Q: The target is phosphoribosyl-ATP pyrophosphatase from Pseudomonas putida.

Target sequence: MSDTLNRLAEVLEERKQAAPDSSYVASLYHKGLNKILEKLGEESVETIIAAKDAQISKDYSDVIYETADLWFHSLVMLSALGQHPQAVLDELERRFGLSGHDEKAARQPSA

Starting binder: MSYKKKMRRFRRRVLRFFAWYFFLGSGPKLDIEAFDKLDEAPDEDFIELAKEFAKKYGQEKVFEEYLKILQ

In silico complex, binder last:
């Protein structure tokens, strides 16, 4: 799971130096943060629609597609702001620590 | 499924395909203006613009597969 996020972050970083017409992401960087944020908003709405439709159809393929698009554009936003997705994972992990200090896995090999 | 819902799904599939097609970066150059025009097109123009865009990049077969959504 985390390997996919790292691979995406590496590609997104590389595309910052690329010509705008060399990839979709390069074109988004060229257009700027406001365009990236517009796309993020669109994916949020599409994810909601897909989730409501899946409740009725019991077909979850579209909600997975839209959630993947939402996550992807969130990573583009973070990268445009100079942030790696690990920073988000670190914040979520910090929140687990606030809820309690269970001794069991304080320092466990997990990779 | 209503035609409006079918059209929304069709638009999403086409635009998503090309966003990822150009994500890998090893293919032809993205015509940014044409892609933006397609992305922003109203429904009545979208099918024709998507067909032309797909033809430009040799992806007519992908377009025809997605067009079945509107059936």
């Amino acid at each position: 799971m985390s390997d996919t996020l790292n691979r995406l972050a590496e590609v997104l970083e590389e595309r910052k130096q690329a010509a705008p017409d060399s990839s979709y992401v390069a074109s988004l960087y060229h257009k700027g943060l406001n365009k990236i944020l517009e796309k993020l908003g669109e994916e949020s709405v599409e994810t909601i629609i897909a989730a409501k439709d899946a409740q009725i159809s019991k077909d979850y393929s579209d909600v997975i597609y839209e959630t993947a698009d939402l996550w992807f554009h969130s990573l583009v936003m973070l990268s445009a702001l100079g942030q790696h997705p690990q920073a988000v994972l670190d914040e979520l992990e910090r929140r687990f620590g606030l809820s309690g200090h269970d001794e069991k896995a304080a320092r466990q090999p997990s990779a | 499924m209503s035609y409006k819902k079918k059209m929304r799904r069709f638009r999403r599939r086409v635009l998503r395909f090309f966003a990822w097609y150009f994500f890998l970066g090893s293919g032809p150059k993205l015509d940014i203006e044409a892609f933006d025009k397609l992305d922003e097109a109203p429904d009545e123009d979208f099918i024709e613009l998507a067909k032309e865009f797909a033809k430009k990049y040799g992806q007519e077969k992908v377009f025809e597969e997605y067009l079945k959504i509107l059936q």

All structures and binding outcomes here are computed predictions, not assay measurements.

What does the binder mutation K29H do?

A: Predicted binding is essentially unchanged, so the parent stays. Histidine at this loop position still rests against target D21 but loses lysine's salt bridge to it. That bridge seems dispensable, though a new one from binder R8 to target D53 may compensate.

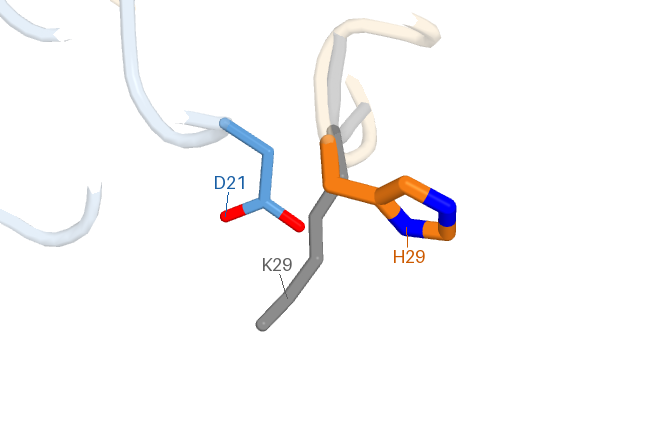
K29H beside target D21, with the old side chain gray, the new one orange and target residues blue. The close-ups each come from a single predicted structure, whose polar contacts are dashed; only those that persist from model to model count as bonds in the text.

Q: What about L30F?

A: Predicted affinity rises slightly, and this becomes the parent. The loop residue keeps its packing and backbone hydrogen bond with target D21, while the larger ring also reaches S23, Y24 and S27, plausibly explaining the gain.

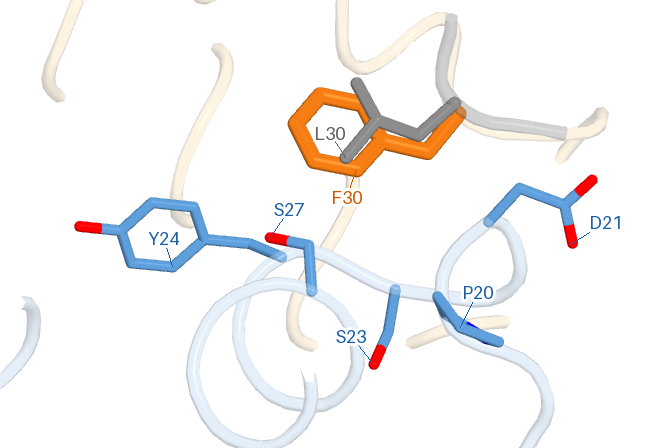
L30F with target P20, D21, S23, Y24 and S27.

Q: And R8M, R16F and F23I together?

A: Predicted binding is greatly reduced. In the parent's first helix, R8 pairs with target E46, and R16 with E66 and D69. Binder loop residue F23 nestles among target L8, V11, V25 and F72. Losing two charges or that ring could each hurt, but the mutant cannot be placed reliably.

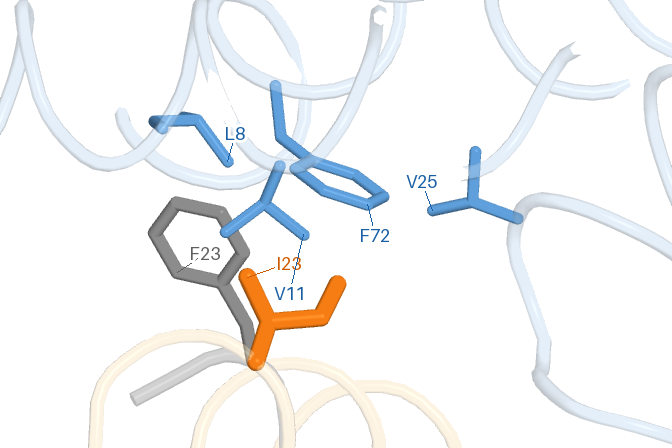
F23I with target L8, V11, V25 and F72, the old binder overlaid on the new pose.

Q: How do R8K, A19W and I32Q fare?

A: They are predicted to weaken binding. Beforehand, R8 bridges to target E46, first-helix A19 touches target Y24, and second-helix I32 lies against target P20, D21 and S27. Reach, bulk and polarity change at once, and the new pose is too uncertain to separate them.

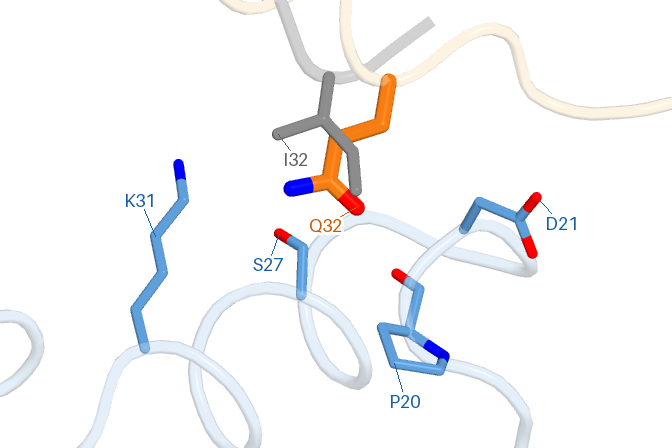
I32Q with target P20, D21, S27 and K31.

Q: What happens with R12K?

A: Predicted affinity falls. From the first helix, R12 forms salt bridges with target E43, E66 and D69 and leans on E46. Lysine's contacts are uncertain, but it keeps the charge, suggesting that this acidic cluster needs arginine's broad, forked tip.

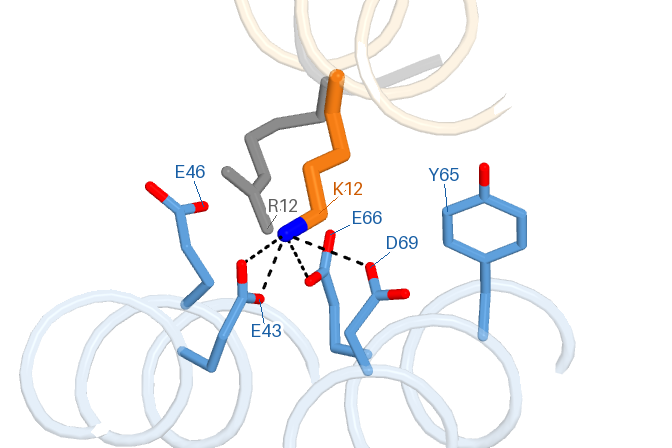
R12K among target E43, E46, Y65, E66 and D69.

Q: What does the step with R13H, W20Y and I32E give?

A: Predicted affinity falls sharply. On the parent's first helix, R13 pairs with target D62 and lies along Y65, while W20 meets target L8 and F72. The mutations largely remove a positive charge, shrink a ring and make hydrophobic position 32 acidic. With no dependable pose, the cause stays open.

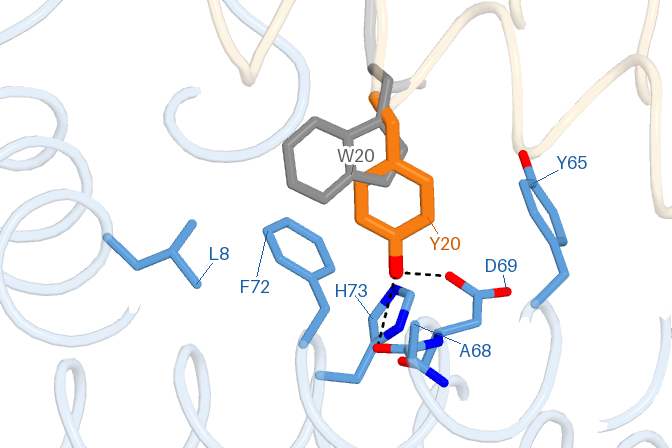
W20Y with target L8, Y65, D69, F72 and H73.

Q: And A19R, Y21F and I32V?

A: Predicted binding is greatly improved, and all three carry forward. R19 keeps the contact with target Y24 and adds a salt bridge to E43, despite the target's positive K39 nearby. The smaller V32 retains only target S27, loop position 21 has no lasting contact either way, and binder F22 stops packing against target Y24. The new bridge is a plausible cause, though this step does not isolate it.

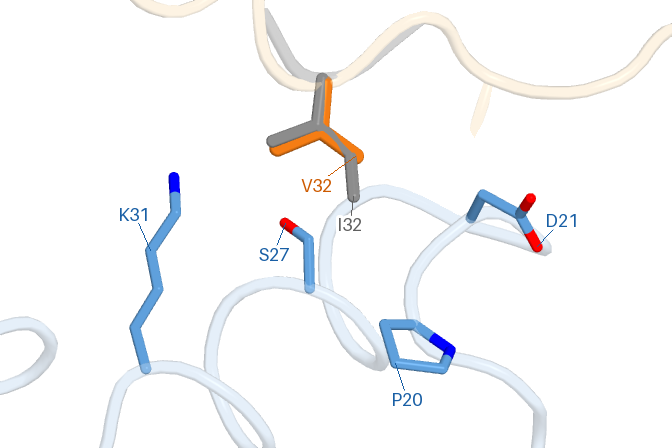
I32V with target P20, D21, S27 and K31.

Q: What about R16V, R19Y and W20L?

A: This is predicted to impair binding severely. The first helix gives up the arginines that pair with target E43, E66 and D69, plus the indole against F72. Neutral replacements probably suit that acidic surface poorly, although their placement is unreliable.

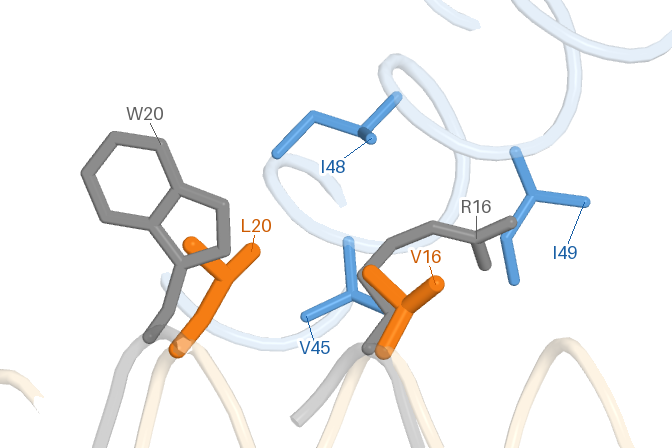
R16V and W20L with target V45, I48 and I49, the old binder overlaid on the new pose.

Q: How do M1Q, K29R and V32P do?

A: Predicted binding is reduced. Terminal position 1 makes no stable contact, R29 preserves the bridge to target D21, and P32 touches D21 as well as S27. Some contacts appear elsewhere, but binder R9 loses its bridge to target D59, and binder F30 its packing against target D21. Proline may disturb the second helix, but the contacts give no clear explanation.

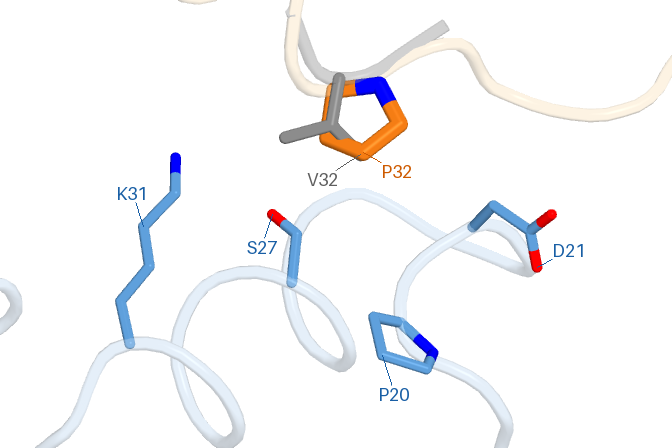
V32P with target P20, D21, S27 and K31.

Q: And K29R alone?

A: Predicted affinity holds about level, and the parent stays. Arginine meets target D21 much as lysine does. This points to V32P, or less plausibly M1Q, for the previous step's loss.

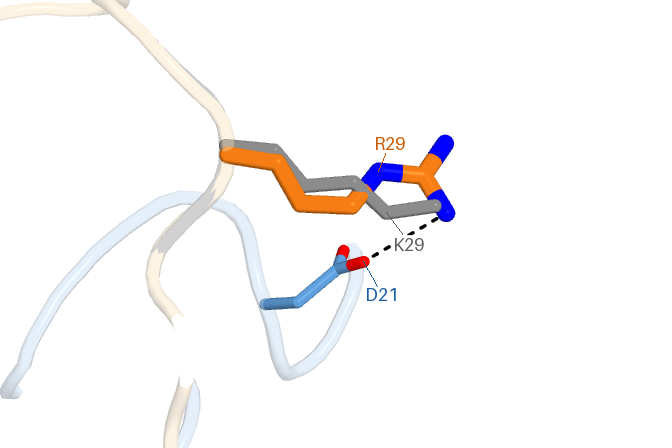
K29R beside target D21.

Q: What follows from F22H, F30L and F63Y?

A: They are predicted to strengthen binding, giving a new parent. In the loop, H22 touches target S22, where F22 had a backbone hydrogen bond with target Y24. Position 30, leucine again, moves its backbone bond from target D21 to S22. Binder F23 gains target L12, binder L24 gains target V11, and binder K29 trades target D21 for S22. Position 63, in the fourth helix, stays out of steady contact. The loop may sit better overall, but no single mutation can be credited.

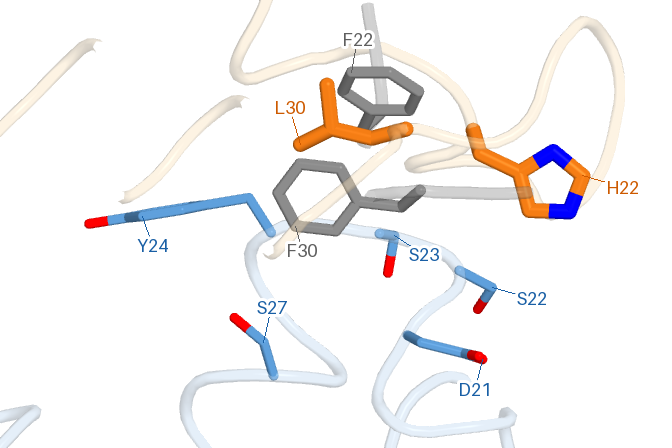
F30L and F22H with target D21, S22, S23, Y24 and S27.

Q: What about R13Y, R16Y and D39L?

A: Predicted affinity falls steeply. The parent's arginines pair with target D62, E66 and D69, and its second-helix D39 with target K39. No trustworthy pose emerges, but uncharged side chains cannot make those salt bridges, which likely explains the loss.

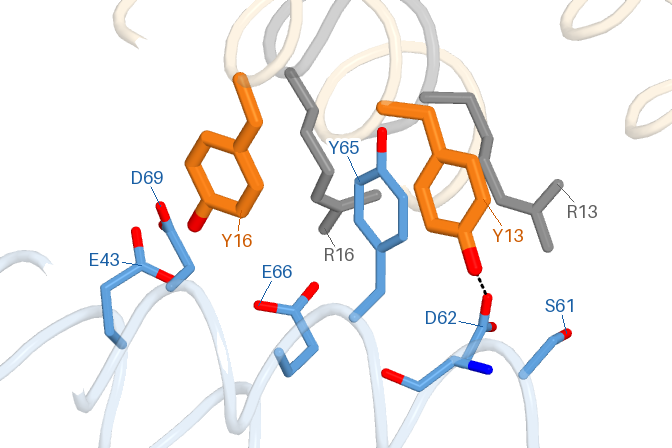
R16Y and R13Y with target E43, D62, Y65, E66 and D69.

Q: And R9K, R19Y and V32P?

A: Predicted binding is much reduced. In the parent, first-helix R9 bridges to target D59 and D62, R19 now reaches both target E43 and D69, and V32 touches target D21, S23 and S27. Disrupted charge pairing or proline's rigidity could contribute; the new contacts are unresolved.

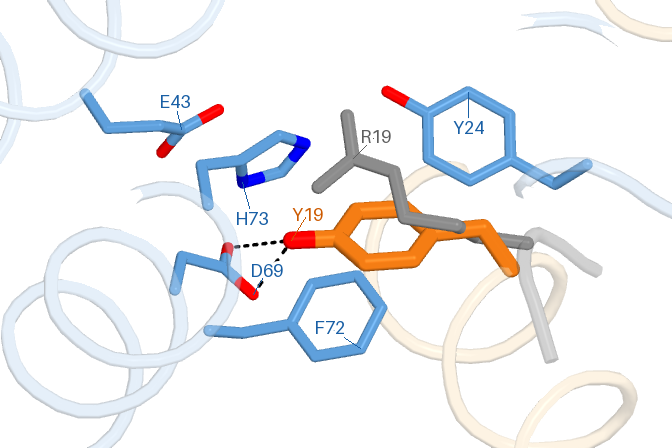
R19Y with target Y24, E43, D69, F72 and H73.

Q: What do K5Q, H22F and E40D do?

A: They are predicted to impair binding. First-helix Q5 only grazes target D53, where lysine made a salt bridge, and second-helix D40 just brushes target K35. F22 recovers its backbone bond with target Y24, while the loop's contacts from F23 to target L12 and from L24 to target V11 disappear. That mirrors the F22H step and suggests histidine helps, though the lost bridge could also matter.

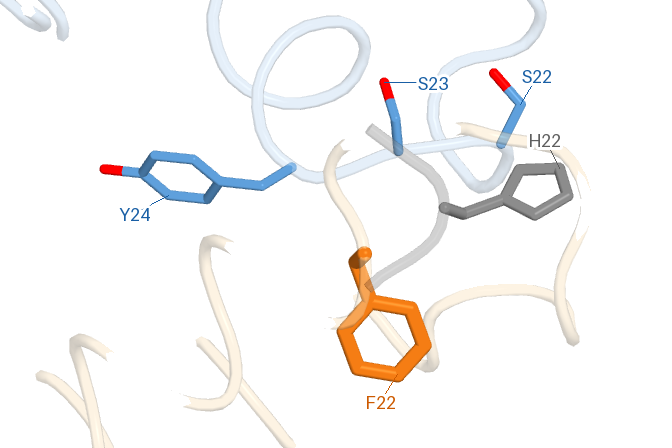
H22F with target S22, S23 and Y24.

Q: And R19Y alone?

A: Predicted affinity falls a long way. Tyrosine keeps target Y24, adds F72 and hydrogen-bonds to D69, but the salt bridges to E43 and D69 vanish, as do loop contacts with target S22 and V11. Extra packing apparently cannot replace the charge. This mutation may also account for much of the loss in both earlier steps containing it.

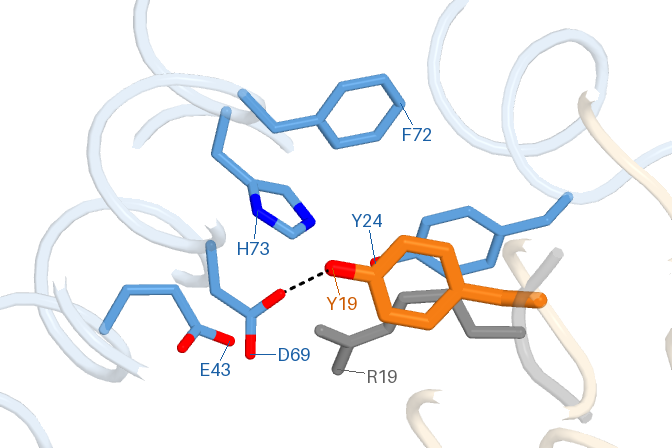
R19Y among target Y24, E43, D69, F72 and H73.

Q: Which design comes out best?

A: The parent formed by F22H, F30L and F63Y, whose predicted binding is greatly improved over the start. Its net mutations are A19R, Y21F, F22H, I32V and F63Y.

Final binder: MSYKKKMRRFRRRVLRFFRWFHFLGSGPKLDVEAFDKLDEAPDEDFIELAKEFAKKYGQEKVYEEYLKILQ

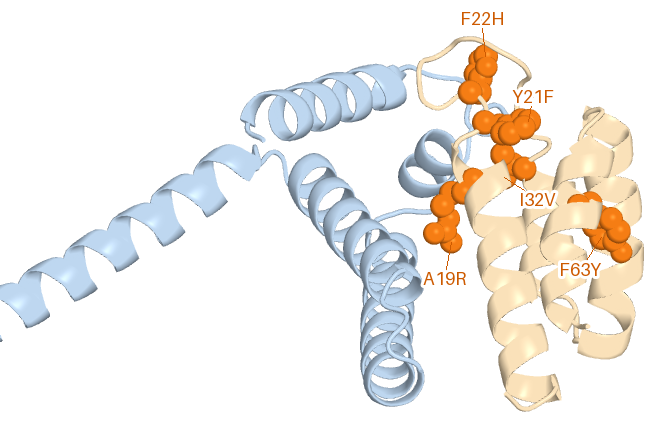
The final complex, with the target pale blue, the binder pale orange and side chains differing from the start as orange spheres.

Q: What does this target want from a binder?

A: The predictions favor a positive helix face, binder K5, R8, R9, R12, R13, R16 and R19, against target E43, E46, D53, D59, D62, E66 and D69. Single mutations support arginine at 12 and 19 most directly.

They also favor hydrophobic packing alongside: binder W20 against target F72, F23 among target L8, V11, L12, V25 and F72, and L30 and F35 against target Y24. Binder H22 and V32 accompany gains without being isolated, and acidic D36 and D39 pair with target K31 and K39. Binder position 29 tolerates lysine, arginine or histidine.

The predictions disfavor lysine at 12 and tyrosine at 19. From combined mutations only, they also argue against neutralizing 13 or 16, shrinking the rings at 20 or 23, and putting proline or polar side chains at 32.